Our target is ribosomal RNA large subunit methyltransferase E from the Asgard group: MSHRRRTRQREFYYREAVREGYRSRASYKLIQIHKKFNVFKAGDLVIDIGAAPGGWSQVASHLVIPNGRVFAVDLEYLEPMDNVLAIQGDISDPETHERLKTIIGEPVDIIISDLSPNVTGNWSTDHARQIYLTEQALRLCASGLLKRGGKFVCKLFMGDLFEDYIANLKKLFHFVYFYKPMASRKTSAETYAIAKGLKKGPLRIRKKPKKVEGKEDG

Our starting design is a 64-residue minibinder: DLYFDTEAEALEFGVSHLQEFALQQGGWDFSIEDLPPDLRSEIEAVMRALGMTFEELKQRARDQ

Co-folded model of the target and the binder:
């Protein structure tokens, strides 16, 4: 009786996570989200908003190899990681947005955000900050940074604004899911939104029409 | 107008969106008229780019 099973993909995935020394429980949350919703694939370009200390960037960078890349944005310095380009900046600043556009040079496939307010013990301050952060992340999805058909994964807290945020997500994306990872504490109010199929955004750099092939000069 | 650079890109777009629709509604028993209008427009663009009928595209999405 030797059948202790992890799927071949799951077993490989966890071995790679252990080898890379994933930095936090947040890493395992994204692993679980990806397993459930198939968020990432090889070749994807990813923006990680509020990336420090880097757990989500580390996971995403592994899942998009080969040919994919992660662009990590945070106010704080992010220690170098393979296949992750760190951009120190404030996501609410138009300058940071323009730097992202310039550095990346094309719309990305996925935006991820595991932003949390500082827990100050002041409920109204923490709540207002969470609203602001989630609004900024959503604005980036509509800003031309995310491709049409692209995906967005973000942390949410259940509350009075939850229904309004769902409505906004459904306005922008064809498909919206909510999920509480097993790695989250049972007492936590956090949940994650997984949005797929951005309705309005850049699709591709438009190709010029092909010229008539039958014309010859020489 | 042609949006996609390759047939593979058009196919991936159409397959992924139909797979998500099927997942969300709980199965594959739907017609093109069941799609929300904005999704339908995009799927029709994929069908034109690939020269496929809706049922051919749906079958391809189901098989992948």

The site is a patch of target strands carrying His174, Phe175, Tyr177 and Lys196, bordered by loops rich in lysine and arginine. From the binder's first helix, His17, Glu20 and Phe21 gather around Phe175, while Glu12 pairs with target Lys41. From the second, Asp38, Leu39 and Glu42 meet His174. All the structures and outcomes we will discuss are computed predictions, with no experiment behind them. We compare each mutant with the reference, the best design so far.

## Mutant 1: E20W

E20W ranks far worse than the starting design. Binder Glu20 lies against target Phe175, hydrogen-bonds to Tyr177 and forms a salt bridge with Lys196. With tryptophan, no reliable complex is predicted. A bulky, neutral ring presumably cannot replace those polar interactions.

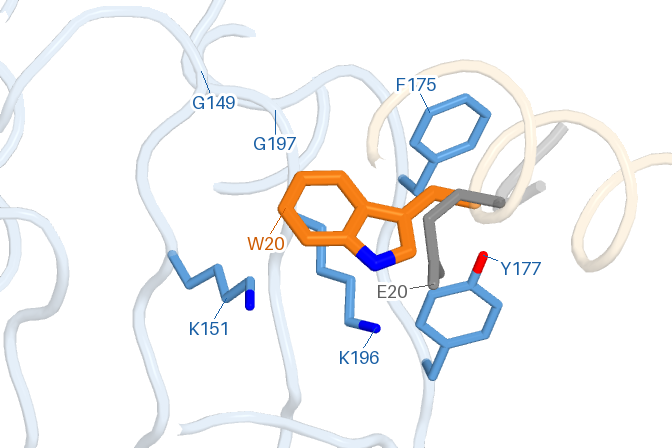
E20W, with the old side chain gray, the new one orange and target residues blue, including Phe175, Tyr177 and Lys196. Only one of the repeated predictions is pictured each time, with dashes for its possible hydrogen bonds; some don't hold up in repeat predictions, and the text doesn't count them.

## Mutant 2: Y3V/E20I

The pair Y3V/E20I underperforms badly in silico, and the binder's placement becomes uncertain. Its loop residue Tyr3 only grazes target Leu203, so suspicion falls on isoleucine, which lacks Glu20's carboxylate. We cannot separate the two mutations, though.

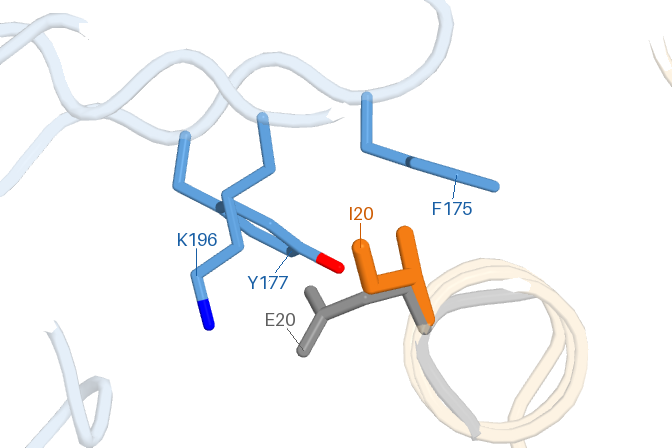
E20I laid onto the earlier pose, beside target Phe175, Tyr177 and Lys196.

## Mutant 3: L39F

With L39F, the ranking is about unchanged, and we keep leucine. Either side chain rests on target His174 and Phe175, suggesting room for a larger hydrophobic group. Elsewhere, binder Asp5 gains a salt bridge to Arg204, while Glu12 loses its bridge to Lys41 and Asp38 leaves His174.

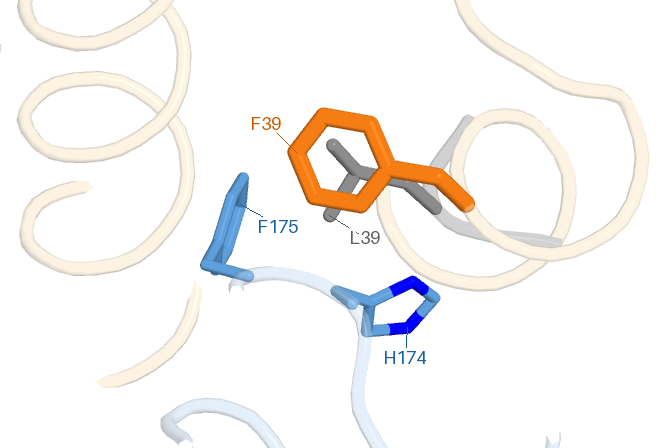
L39F beside target His174 and Phe175.

## Mutant 4: E20R

Now take E20R, which ranks far worse. The prediction no longer settles on a binding arrangement. Arginine puts a positive charge where glutamate pairs with target Lys196, so repulsion may compound the loss of the salt bridge.

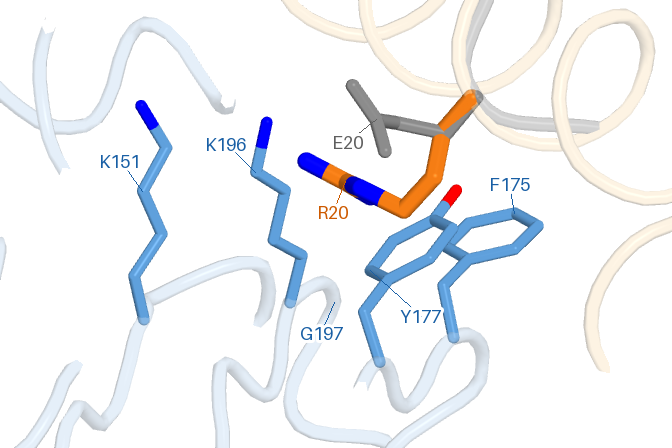
E20R overlaid on the earlier pose, near target Phe175, Tyr177 and Lys196.

## Mutant 5: L23F

L23F underperforms the reference by a wide margin in silico. Leu23, on the binder's first helix, only brushes target Tyr177, yet phenylalanine leaves us without a dependable complex. Crowding is possible, but so slight a contact does not explain the result.

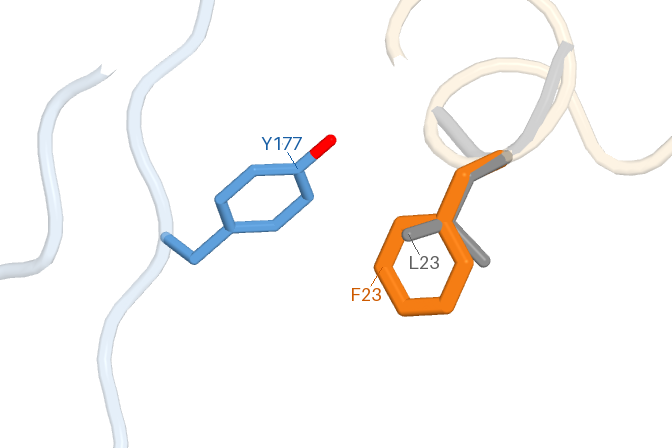
L23F laid onto the earlier pose, next to target Tyr177.

## Mutant 6: E20Y/Q24L

Together, E20Y/Q24L rank far worse, with no trustworthy placement. Binder Gln24, a helical turn beyond Glu20, skims the target from His174 to Tyr177. Losing the acid at position 20 may be enough, though replacing a polar amide with leucine could contribute.

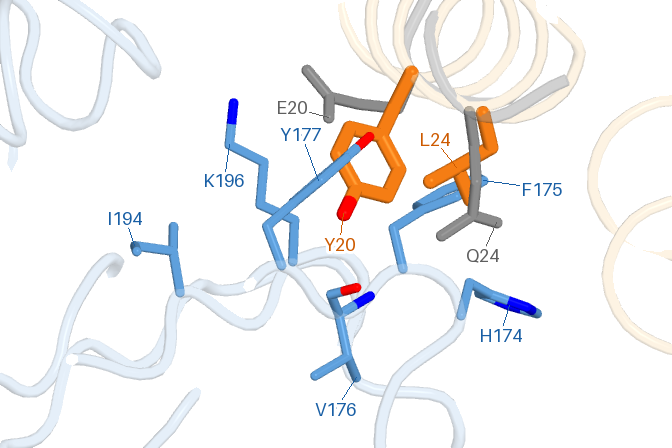
E20Y/Q24L overlaid on the earlier pose, with target Phe175, Val176, Tyr177 and Lys196.

## Mutant 7: E9Q

E9Q outperforms the starting design in silico. Glu9, on the binder's first helix, hardly reaches target Arg204, whereas glutamine hydrogen-bonds to that residue's backbone. An amide can donate a hydrogen bond and a carboxylate cannot, which may explain the gain. This mutant becomes our reference.

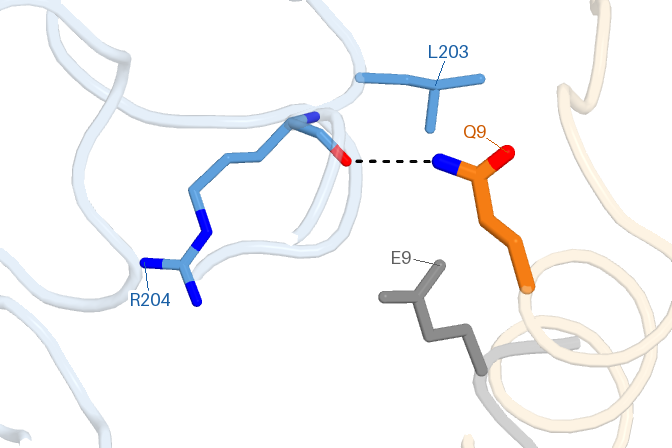
E9Q beside target Leu203 and Arg204.

## Mutant 8: D38E

Add D38E, and the design ranks better. Binder residue 38 keeps its packing and salt bridge with target Lys199 but leaves His174, while binder Glu42 gains packing against Arg148. The extra methylene may let the charges pair more comfortably. We carry D38E forward with E9Q.

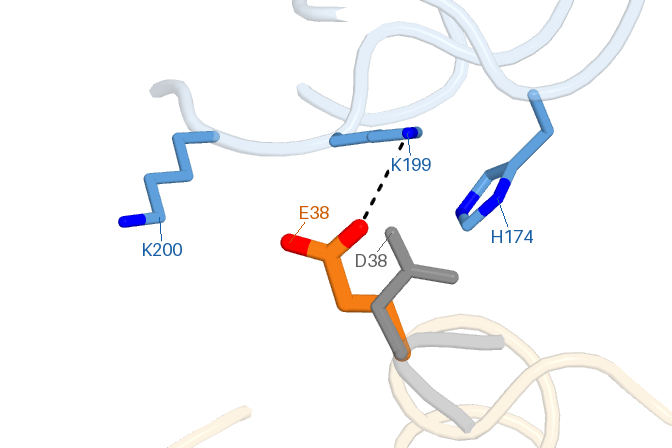
D38E with target His174, Lys199 and Lys200.

## Mutant 9: F21Y

F21Y ranks about level with the reference, so Phe21 stays. Both rings sit against target Phe175, and the added hydroxyl appears to offer nothing. Binder Leu2 loses its packing against Leu203 at no evident cost.

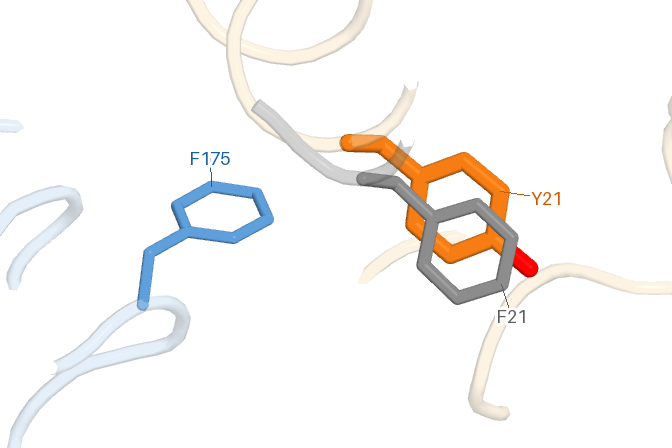
F21Y next to target Phe175.

## Mutant 10: Q24K

Q24K ranks worse. In the current reference, binder Gln24 leans on target Phe175 and Tyr177. Lysine keeps Tyr177 and hydrogen-bonds to the Val176 backbone, and binder Asp5 picks up Arg206. However, both residue 24 and binder His17 lose their packing with Phe175, which may outweigh those gains.

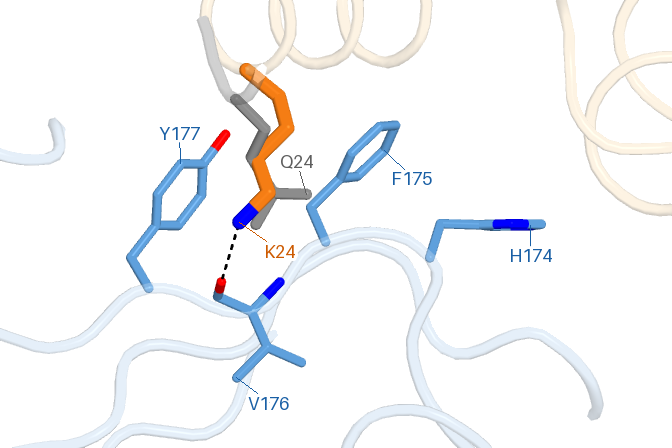
Q24K alongside target His174, Phe175, Val176 and Tyr177.

## Mutant 11: E42D

Shortening a side chain with E42D gives a mutant that underperforms in silico. Aspartate preserves the salt bridge to target Arg148 and the hydrogen bond to His174, but no longer packs against either. So glutamate's length seems to matter here even when the charge is kept.

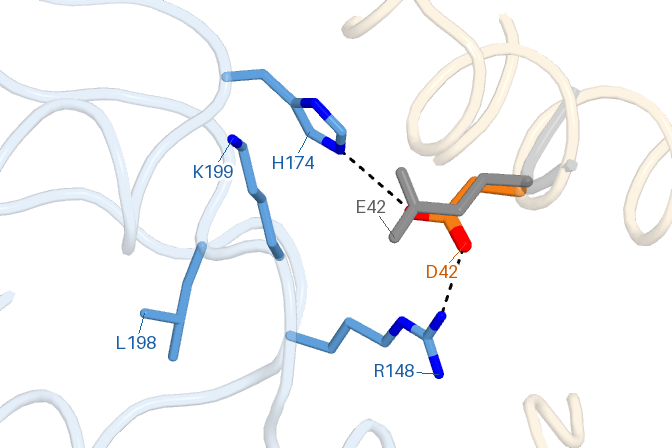
E42D among target Arg148, His174, Leu198 and Lys199.

## Mutant 12: L39R

L39R ranks far worse, and its docking is unresolved. Recall that leucine and phenylalanine both fit against target His174 and Phe175. Arginine's charged tip is costly to strip of water, and probably suits this spot poorly.

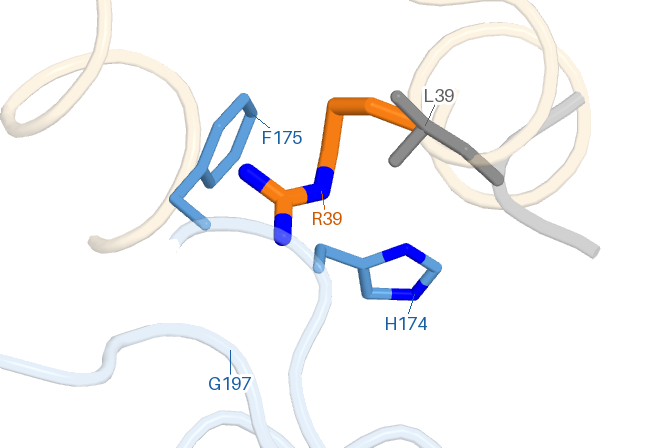
L39R near target His174, Phe175 and Gly197.

## Mutant 13: E12Y

In silico, E12Y underperforms heavily. Tyrosine removes the binder charge that pairs with target Lys41, and no convincing complex emerges. Notice that L39F loses the same bridge without penalty, so the ring's bulk or the missing negative charge near these basic loops may also matter.

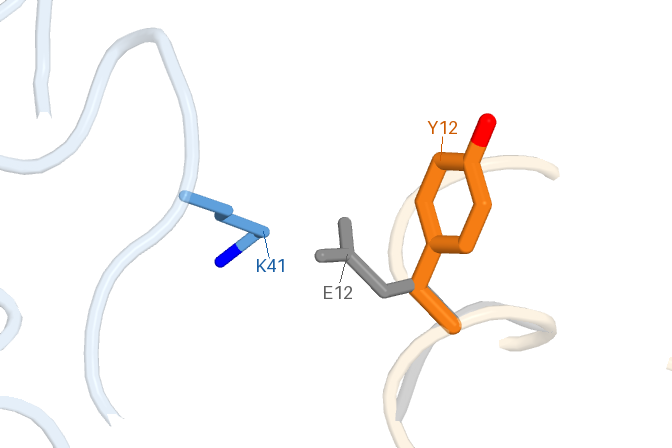
E12Y laid onto the earlier pose, beside target Lys41.

## Mutant 14: D5R/E20H

The combination D5R/E20H ranks far worse and cannot be placed reliably. Binder Asp5 sits in a loop, just within reach of target Arg204 and Ile205, where arginine could be repelled. Histidine meanwhile removes the acid facing Lys196. Either or both could be responsible.

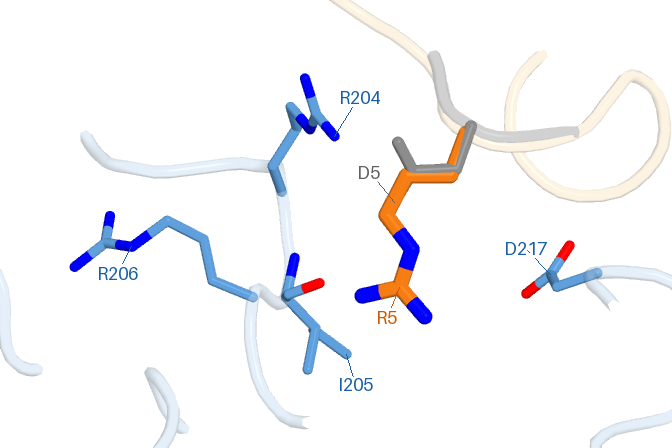
D5R overlaid on the earlier pose, near target Arg204, Ile205 and Arg206.

## Mutant 15: Y3T/F13L

Y3T/F13L outperforms the reference by a large margin in silico, and we carry both forward. Binder Thr3, like tyrosine, only grazes target Leu203. Leu13 keeps phenylalanine's contact with Arg148 but gives up Leu203, which binder Gln9 now lies against. Binder Glu12 gains salt bridges to Lys147 and Arg206, while Leu2, His17 and Glu42 lose packing with target Leu203, Phe175 and Arg148, respectively. Smaller side chains may let the binder settle differently against the loops, but neither mutation can take the credit alone.

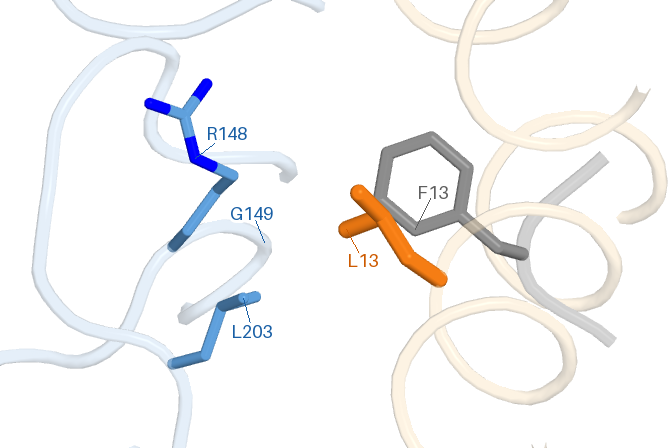
F13L with target Arg148, Gly149 and Leu203.

## Mutant 16: F4M/E20Q

Against this new reference, F4M/E20Q ranks far worse, with no clear binding geometry. Methionine replaces the binder's loop ring resting on target Leu203. Glutamine keeps Glu20's shape but cannot form its salt bridge with Lys196. That fits a need for negative charge, although F4M clouds the comparison.

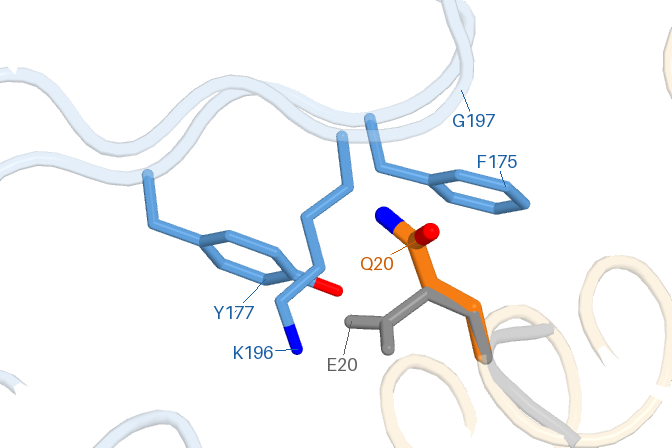
E20Q laid onto the earlier pose, with target Phe175, Tyr177 and Lys196.

## Mutant 17: L13F/E20D

L13F/E20D ranks worse, so the reference stands. The restored binder Phe13 still meets target Arg148, and Asp20 retains the contacts with Phe175, Tyr177 and Lys196, salt bridge included. Keeping an acid may be why this drop is milder than with other replacements of Glu20.

The edges shift too. Binder Leu2 gains Leu203 as Phe4 loses it, Gln9 bonds to the Arg204 backbone, Glu12 trades Lys147 for Lys41, and Glu38 loses packing with Lys199. We cannot say which mutation causes the decline.

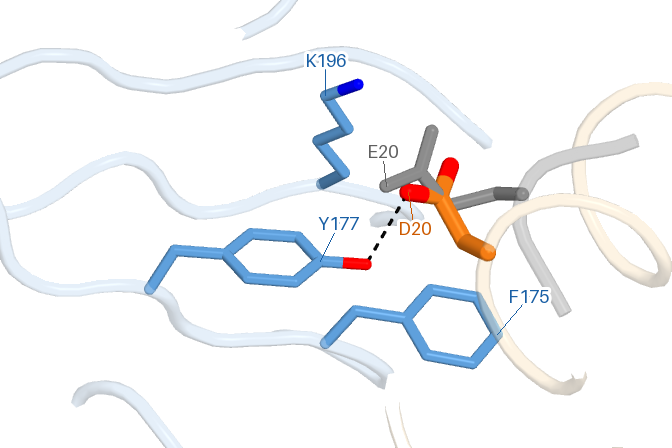
E20D beside target Phe175, Tyr177 and Lys196.

## What the predictions favor

The best design overall carries Y3T/E9Q/F13L/D38E and ranks far better than the start, with a confidently predicted interface: DLTFDTEAQALELGVSHLQEFALQQGGWDFSIEDLPPELRSEIEAVMRALGMTFEELKQRARDQ

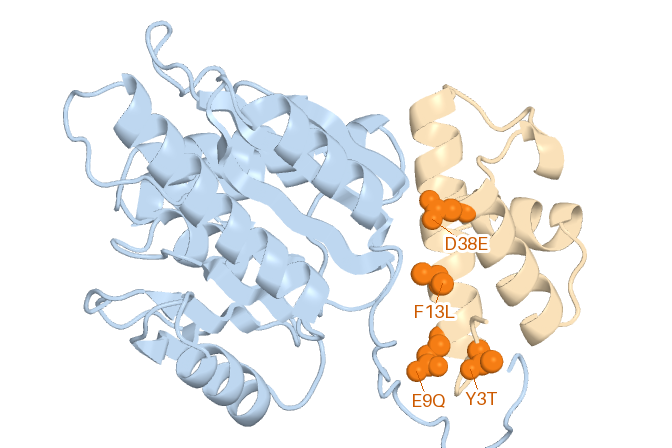
The final complex, with the target pale blue, the binder pale orange and the Y3T/E9Q/F13L/D38E side chains as orange spheres.

So what does this target want? At the center, the predictions favor glutamate at binder position 20, facing target Tyr177 and Lys196. Around target Phe175, they favor hydrophobic packing: an aromatic ring at binder position 21, and leucine or phenylalanine at 39.

Toward the target's basic loops, they favor glutamates: binder Glu12 for Lys147 and Arg206, Glu38 for Lys199, and Glu42 for Arg148 and nearby His174. At both 38 and 42, glutamate ranks better than aspartate. Position 9, however, does better with neutral glutamine, and the smaller Thr3 and Leu13 are favored as a pair.

The changes to avoid, on these predictions, are removing the acid at 20, putting arginine at 39 or lysine at 24, and introducing tyrosine at 12 or phenylalanine at 23.